Engineer: The target is the MaoC family dehydratase from Candidatus Bathyarchaeota archaeon.

Target sequence: MAEVKRSDKKAIGKEYPQVTYMVDIPGVKIREYAEAIGDMNPIYFDEEYAKKAGFDSIIAPPTFAAVFALRPLAFVLQDQDLAIDLATMVHGAQEFEFYRPVKPGDKLTIKPKVADIYEKMSRSGRPMDFIVIEAEVVDEKGEKVLVARSTLICRR

Starting minibinder: MPDDRDRIRITITLSGDGERYGPRFREPASLPALAEAFREASRSSADFLLFPASAPVRRVFRTADDREVEVEVRRIR

Analyst: All structures and binding effects here are computed predictions, not measurements.

Engineer: What should the binder substitutions Arg7Gln, Phe38Tyr and Leu49Glu do?

Analyst: They are expected to diminish binding greatly. In the parent, Arg7 forms a salt bridge with target Glu97, Phe38 rests against target Thr63 and Ala66, and Leu49 against target Ile59, Pro62 and Pro101. Charging that last, nonpolar patch may be costly, but the variant cannot be placed reliably.

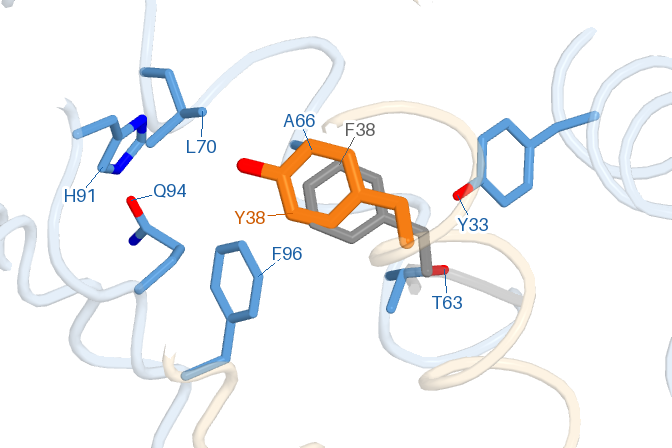
Phe38Tyr, old side chain gray and new orange, with target residues including Thr63, Ala66 and Phe96 in blue. Throughout, dashed lines are the polar contacts of just the one model drawn; the discussion ignores those that don't recur across predictions.

Engineer: Which way, if any, would Gly16Asp, Glu27Asn and Phe38Tyr move binding?

Analyst: Predicted binding stays about level, so the parent stays. Tyr38, on the binder's helix, keeps target Thr63 and Ala66 and adds Phe96, while the loop substitutions make little contact. Tyrosine seems tolerated, implicating the first round's other substitutions.

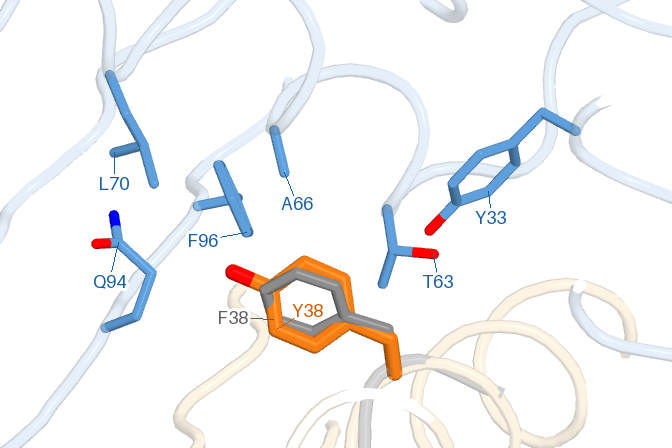
Phe38Tyr beside target Thr63, Ala66 and Phe96.

Engineer: Would Ile8Arg, Ser42Gln and Arg77Asn improve, impair or maintain binding?

Analyst: They are predicted to impair it. Gln42 gains hydrogen bonds to target Tyr44 and Thr63, and position 77 stays clear. Arg8 keeps its backbone bond to target Phe98, but binder Ile10 loses its packing there, so arginine may suit that hydrophobic spot poorly.

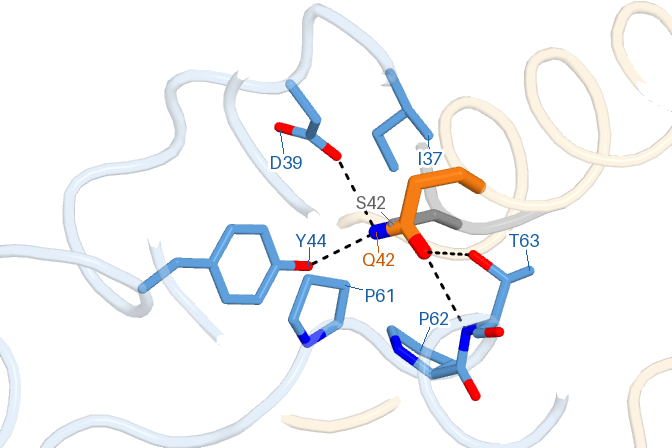
Ser42Gln among target Asp39, Tyr44 and Thr63.

Engineer: Do Arg9Asn, Thr13Asp and Glu27Gln give better affinity than the parent has?

Analyst: No, poorer predicted affinity. Arg9, on the binder's strand, forms salt bridges with target Glu95 and Glu97. Neutral Asn9 reaches only Glu95, to which binder Thr11 loses its hydrogen bond. The other substitutions merely graze the target, so lost charge pairing may be responsible.

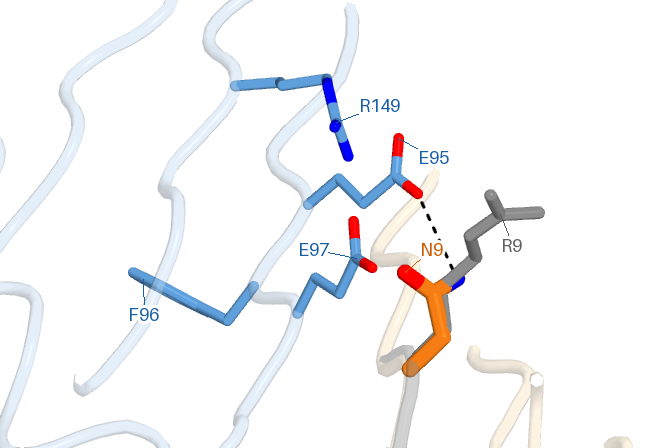
Arg9Asn near target Glu95, Glu97 and Arg149.

Engineer: Would a variant with Arg7Pro, Ile12Phe and Asp17Glu bind less well?

Analyst: Yes, far less well, as modelled. Pro7 gives up the salt bridge to target Glu97, and Glu17 makes only glancing contacts. Phe12 adds packing against target Gln94 and Phe96, yet binder Ser15 loses its backbone bond to target Gly92, suggesting disturbed strand pairing.

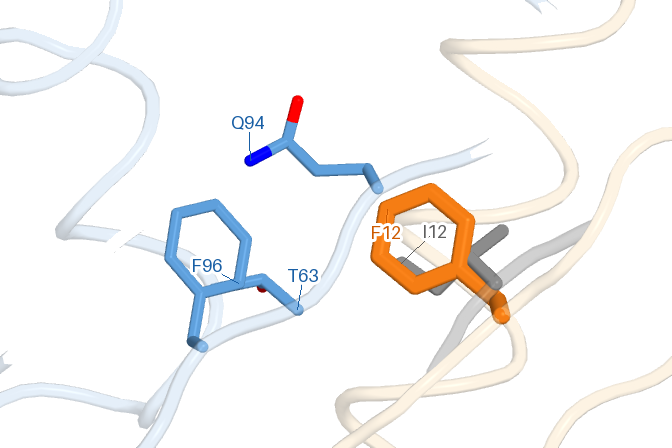
Ile12Phe beside target Gln94 and Phe96.

Engineer: What is the expected effect of Asp6Asn, Ile8Phe and Leu50Glu?

Analyst: They are expected to enhance binding, and this becomes the parent. Phe8 keeps the backbone bond and adds packing against target Pro62 and Phe98, good partners for an aromatic ring. Glu50 retains target Ile43 and adds Ala53, while Asn6 brushes target Phe98. Binder Arg9 loses target Glu95, and no substitution can take sole credit.

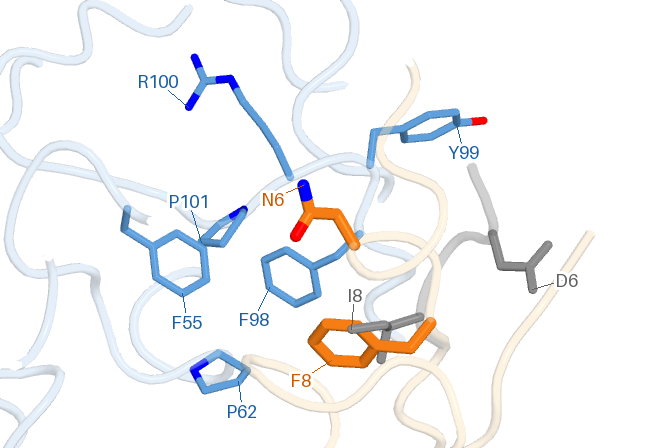
Ile8Phe and Asp6Asn near target Pro62, Phe98 and Pro101.

Engineer: In what direction would Leu14Pro, Ser42Gln and Ile76Leu move binding?

Analyst: Downward, in the prediction, with a shifted pose. Binder Leu14 lies against target His91 and bonds to Gly92 through its backbone. Proline, which lacks an amide hydrogen, loses both. That may outweigh Gln42's wider contacts, while Leu76 still meets target Glu97.

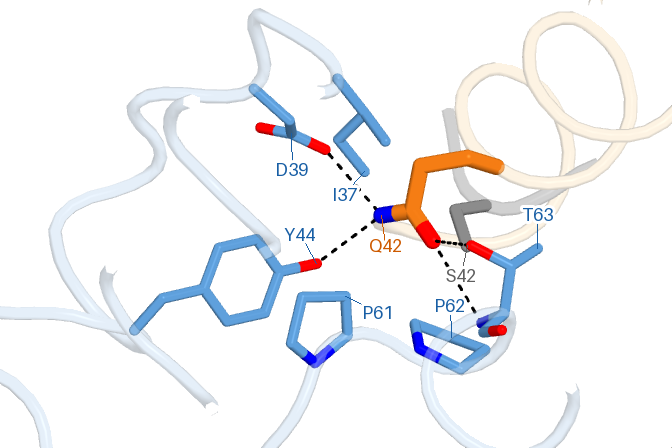
Ser42Gln with target Ile37, Asp39, Tyr44 and Thr63.

Engineer: What is your estimate for Pro32Ala, Ser42Gln and Ser54Thr?

Analyst: They likely improve binding, by the predictions, and all are carried forward. Where Ser42 engages only target Thr63, the longer Gln42 hydrogen-bonds to target Asp39, Tyr44 and Thr63 and nestles against Ile37 and Pro61. That is a plausible cause, but Gln42 also appears in losing rounds, and Ala32 and Thr54 could act indirectly despite lacking steady contacts.

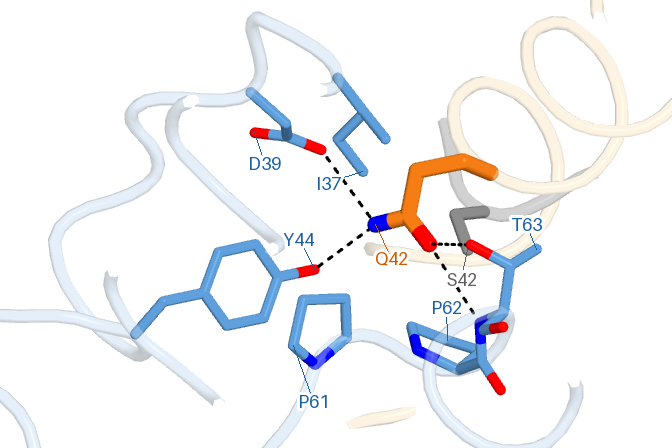
Ser42Gln amid target Ile37, Asp39, Tyr44, Pro61 and Thr63.

Engineer: Do Leu14Pro, Phe38Trp and Ile76Leu give better affinity than this parent has?

Analyst: No, much poorer computed affinity. Pro14 and binder Ser15 both lose their backbone bonds to target Gly92, probably fraying the pairing. Trp38 trades target Gln94 for Thr63, and position 76 keeps its contact.

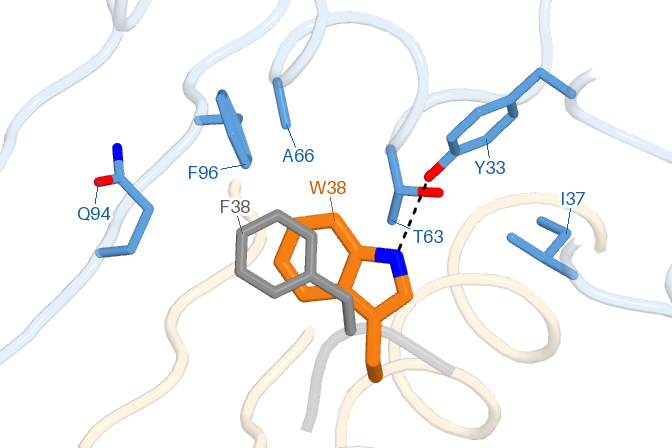
Phe38Trp near target Thr63, Ala66, Gln94 and Phe96.

Engineer: Would Thr13Val, Phe38Trp and Ile76Leu make it bind less well?

Analyst: Yes, less well in the prediction. The pose shifts, and Trp38 leaves target Ala66, Gln94 and Phe96 for Asp39, Pro62 and Thr63, while binder Gln42 loses target Ile37 and Tyr44. Contacts at 13 and 76 are unchanged, so the bulkier ring may fit poorly.

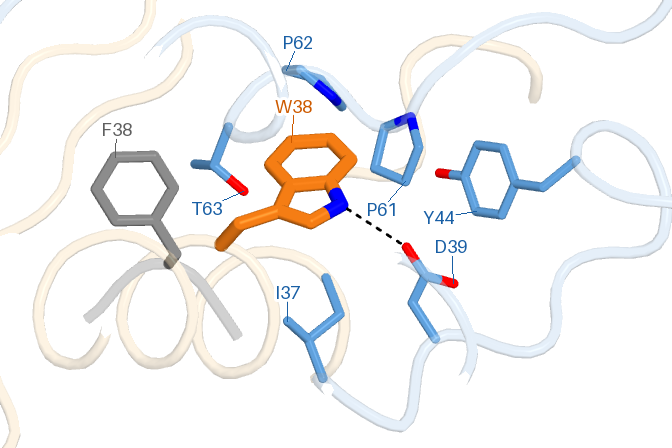
Phe38Trp near target Asp39, Pro62 and Thr63, with the old binder laid onto the new pose.

Engineer: What should Met1Val, Leu14Pro and Phe38Trp do?

Analyst: They are expected to diminish binding greatly. Trp38 keeps phenylalanine's partners this time, and Val1 only skims the target. Binder positions 14 and 15 again lose their bonds to target Gly92, which points toward the proline.

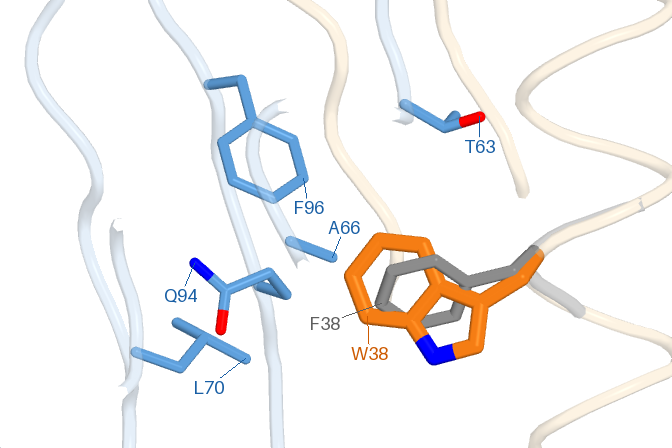
Phe38Trp beside target Ala66, Gln94 and Phe96.

Engineer: Which way would Pro2Asp, Arg20Glu and Gln42Glu move binding?

Analyst: Downward, as computed. Glu42 keeps bonds to target Tyr44 and Thr63, but replaces the hydrogen bond to Asp39 with likely repulsion between acids. Positions 2 and 20 make little or no contact, though binder Arg7 also loses its salt bridge.

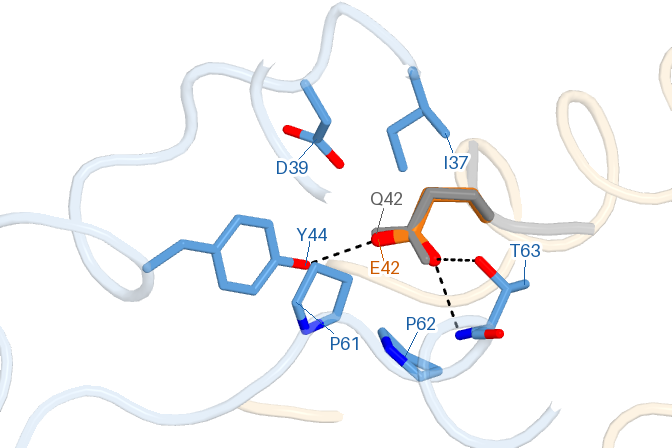
Gln42Glu among target Asp39, Tyr44 and Thr63.

Engineer: Would Arg9Val, Arg24Gln and Glu50Trp improve, impair or maintain binding?

Analyst: They are predicted to impair it. Val9 touches target Glu95 and Glu97 but cannot form a salt bridge. Trp50 gains target Phe55 and loses the hydrogen bond to Tyr49, while Gln24 stays peripheral. Added packing apparently fails to replace the polar contacts.

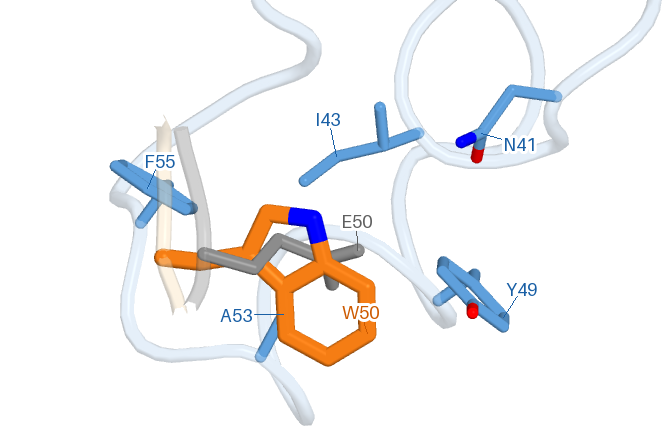
Glu50Trp near target Ile43, Tyr49 and Phe55.

Engineer: Do Arg20His, Phe25Leu and Ala46Ile give better affinity?

Analyst: No, poorer modelled affinity. His20 loses only a faint contact with target Arg155, while Leu25 gains packing against target Met89, and Ile46 against target Asn41. The contacts don't explain this result.

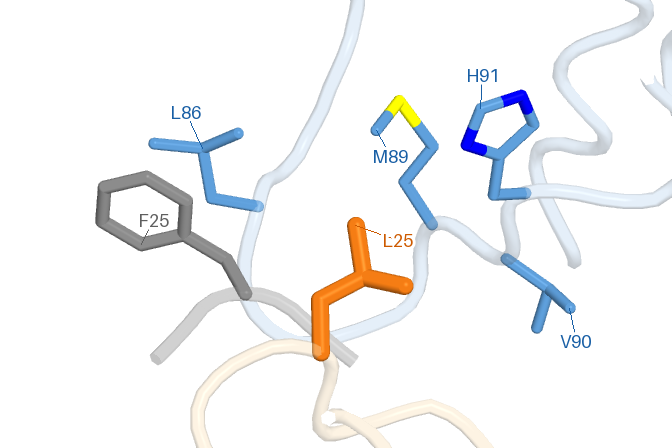
Phe25Leu beside target Leu86 and Met89.

Engineer: Would a variant with Leu14Val, Ser45Asp and Ala46Pro bind less well?

Analyst: Yes, it is predicted to bind far less well. Val14 keeps its backbone bond but loses target His91, Asp45 loses target Pro62, and binder Ser15 loses its bond to target Gly92. The pose shifts, perhaps because Pro46 distorts the binder's helix.

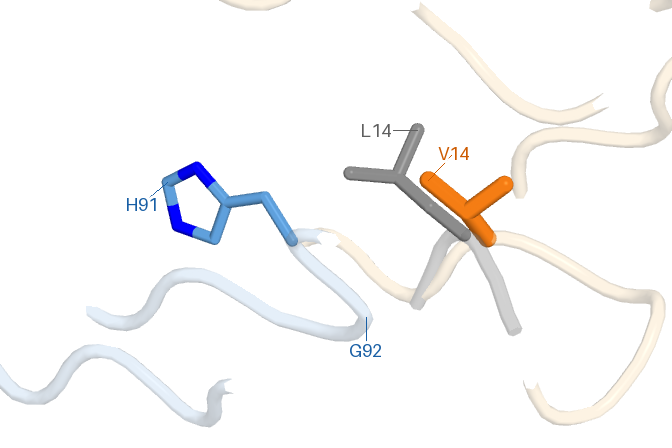
Leu14Val beside target His91 and Gly92.

Engineer: What is the expected effect of Leu14Ala, Glu50Leu and Pro52Gly?

Analyst: They are expected to diminish binding. The short Ala14 no longer reaches target His91, Leu50 cannot hydrogen-bond to target Tyr49, and position 52 remains off the interface. Binder Arg7 also loses its salt bridge, so several losses may contribute.

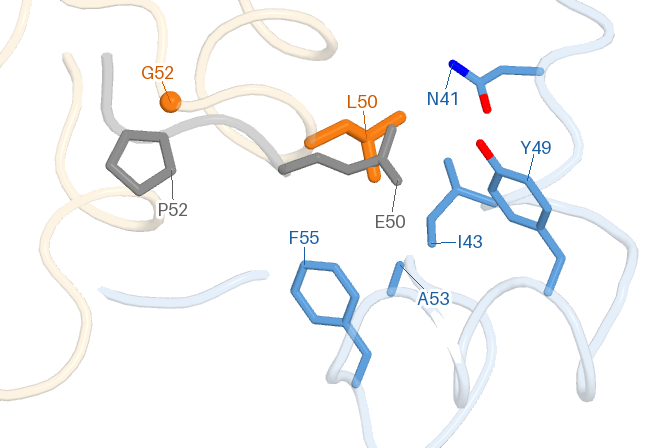
Glu50Leu and Pro52Gly with target Ile43, Tyr49 and Ala53.

Engineer: Which design comes out best overall?

Analyst: The one carrying Asp6Asn, Ile8Phe, Pro32Ala, Ser42Gln, Leu50Glu and Ser54Thr, predicted to bind far better than the start: MPDDRNRFRITITLSGDGERYGPRFREPASLAALAEAFREAQRSSADFLEFPATAPVRRVFRTADDREVEVEVRRIR

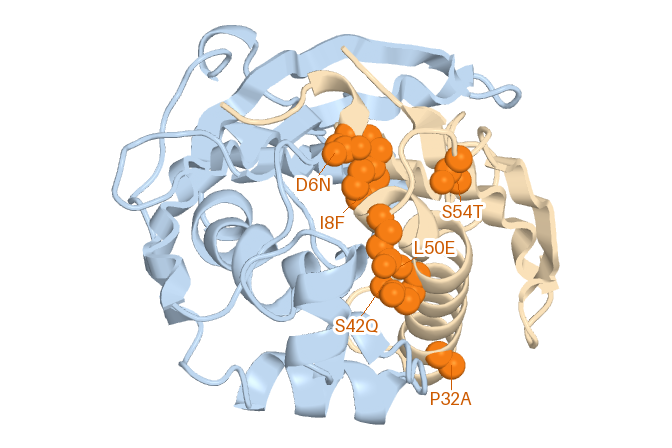
The final complex, target pale blue and binder pale orange, with side chains that differ from the start as orange spheres.

Engineer: What does this target want from a binder?

Analyst: The substitutions come in groups, so individual preferences are inferred. The predictions favor a binder strand and loop whose positions 8, 10, 12, 14 and 15 pair with the backbone of target Phe98, Phe96, Gln94 and Gly92. Along it, they favor arginines at 7 and 9 for target Glu97, phenylalanine at 8 for target Pro62 and Phe98, and leucine at 14 for target His91.

On the binder's helix, they favor phenylalanine or perhaps tyrosine at 38, glutamine at 42 for target Asp39, Tyr44 and Thr63, leucine at 49 for the patch around target Ile59, and glutamate at 50 for target Tyr49. They weigh against proline at binder positions 7, 14 or 46, smaller side chains at 14, tryptophan at 38, and acids at 42 or 49.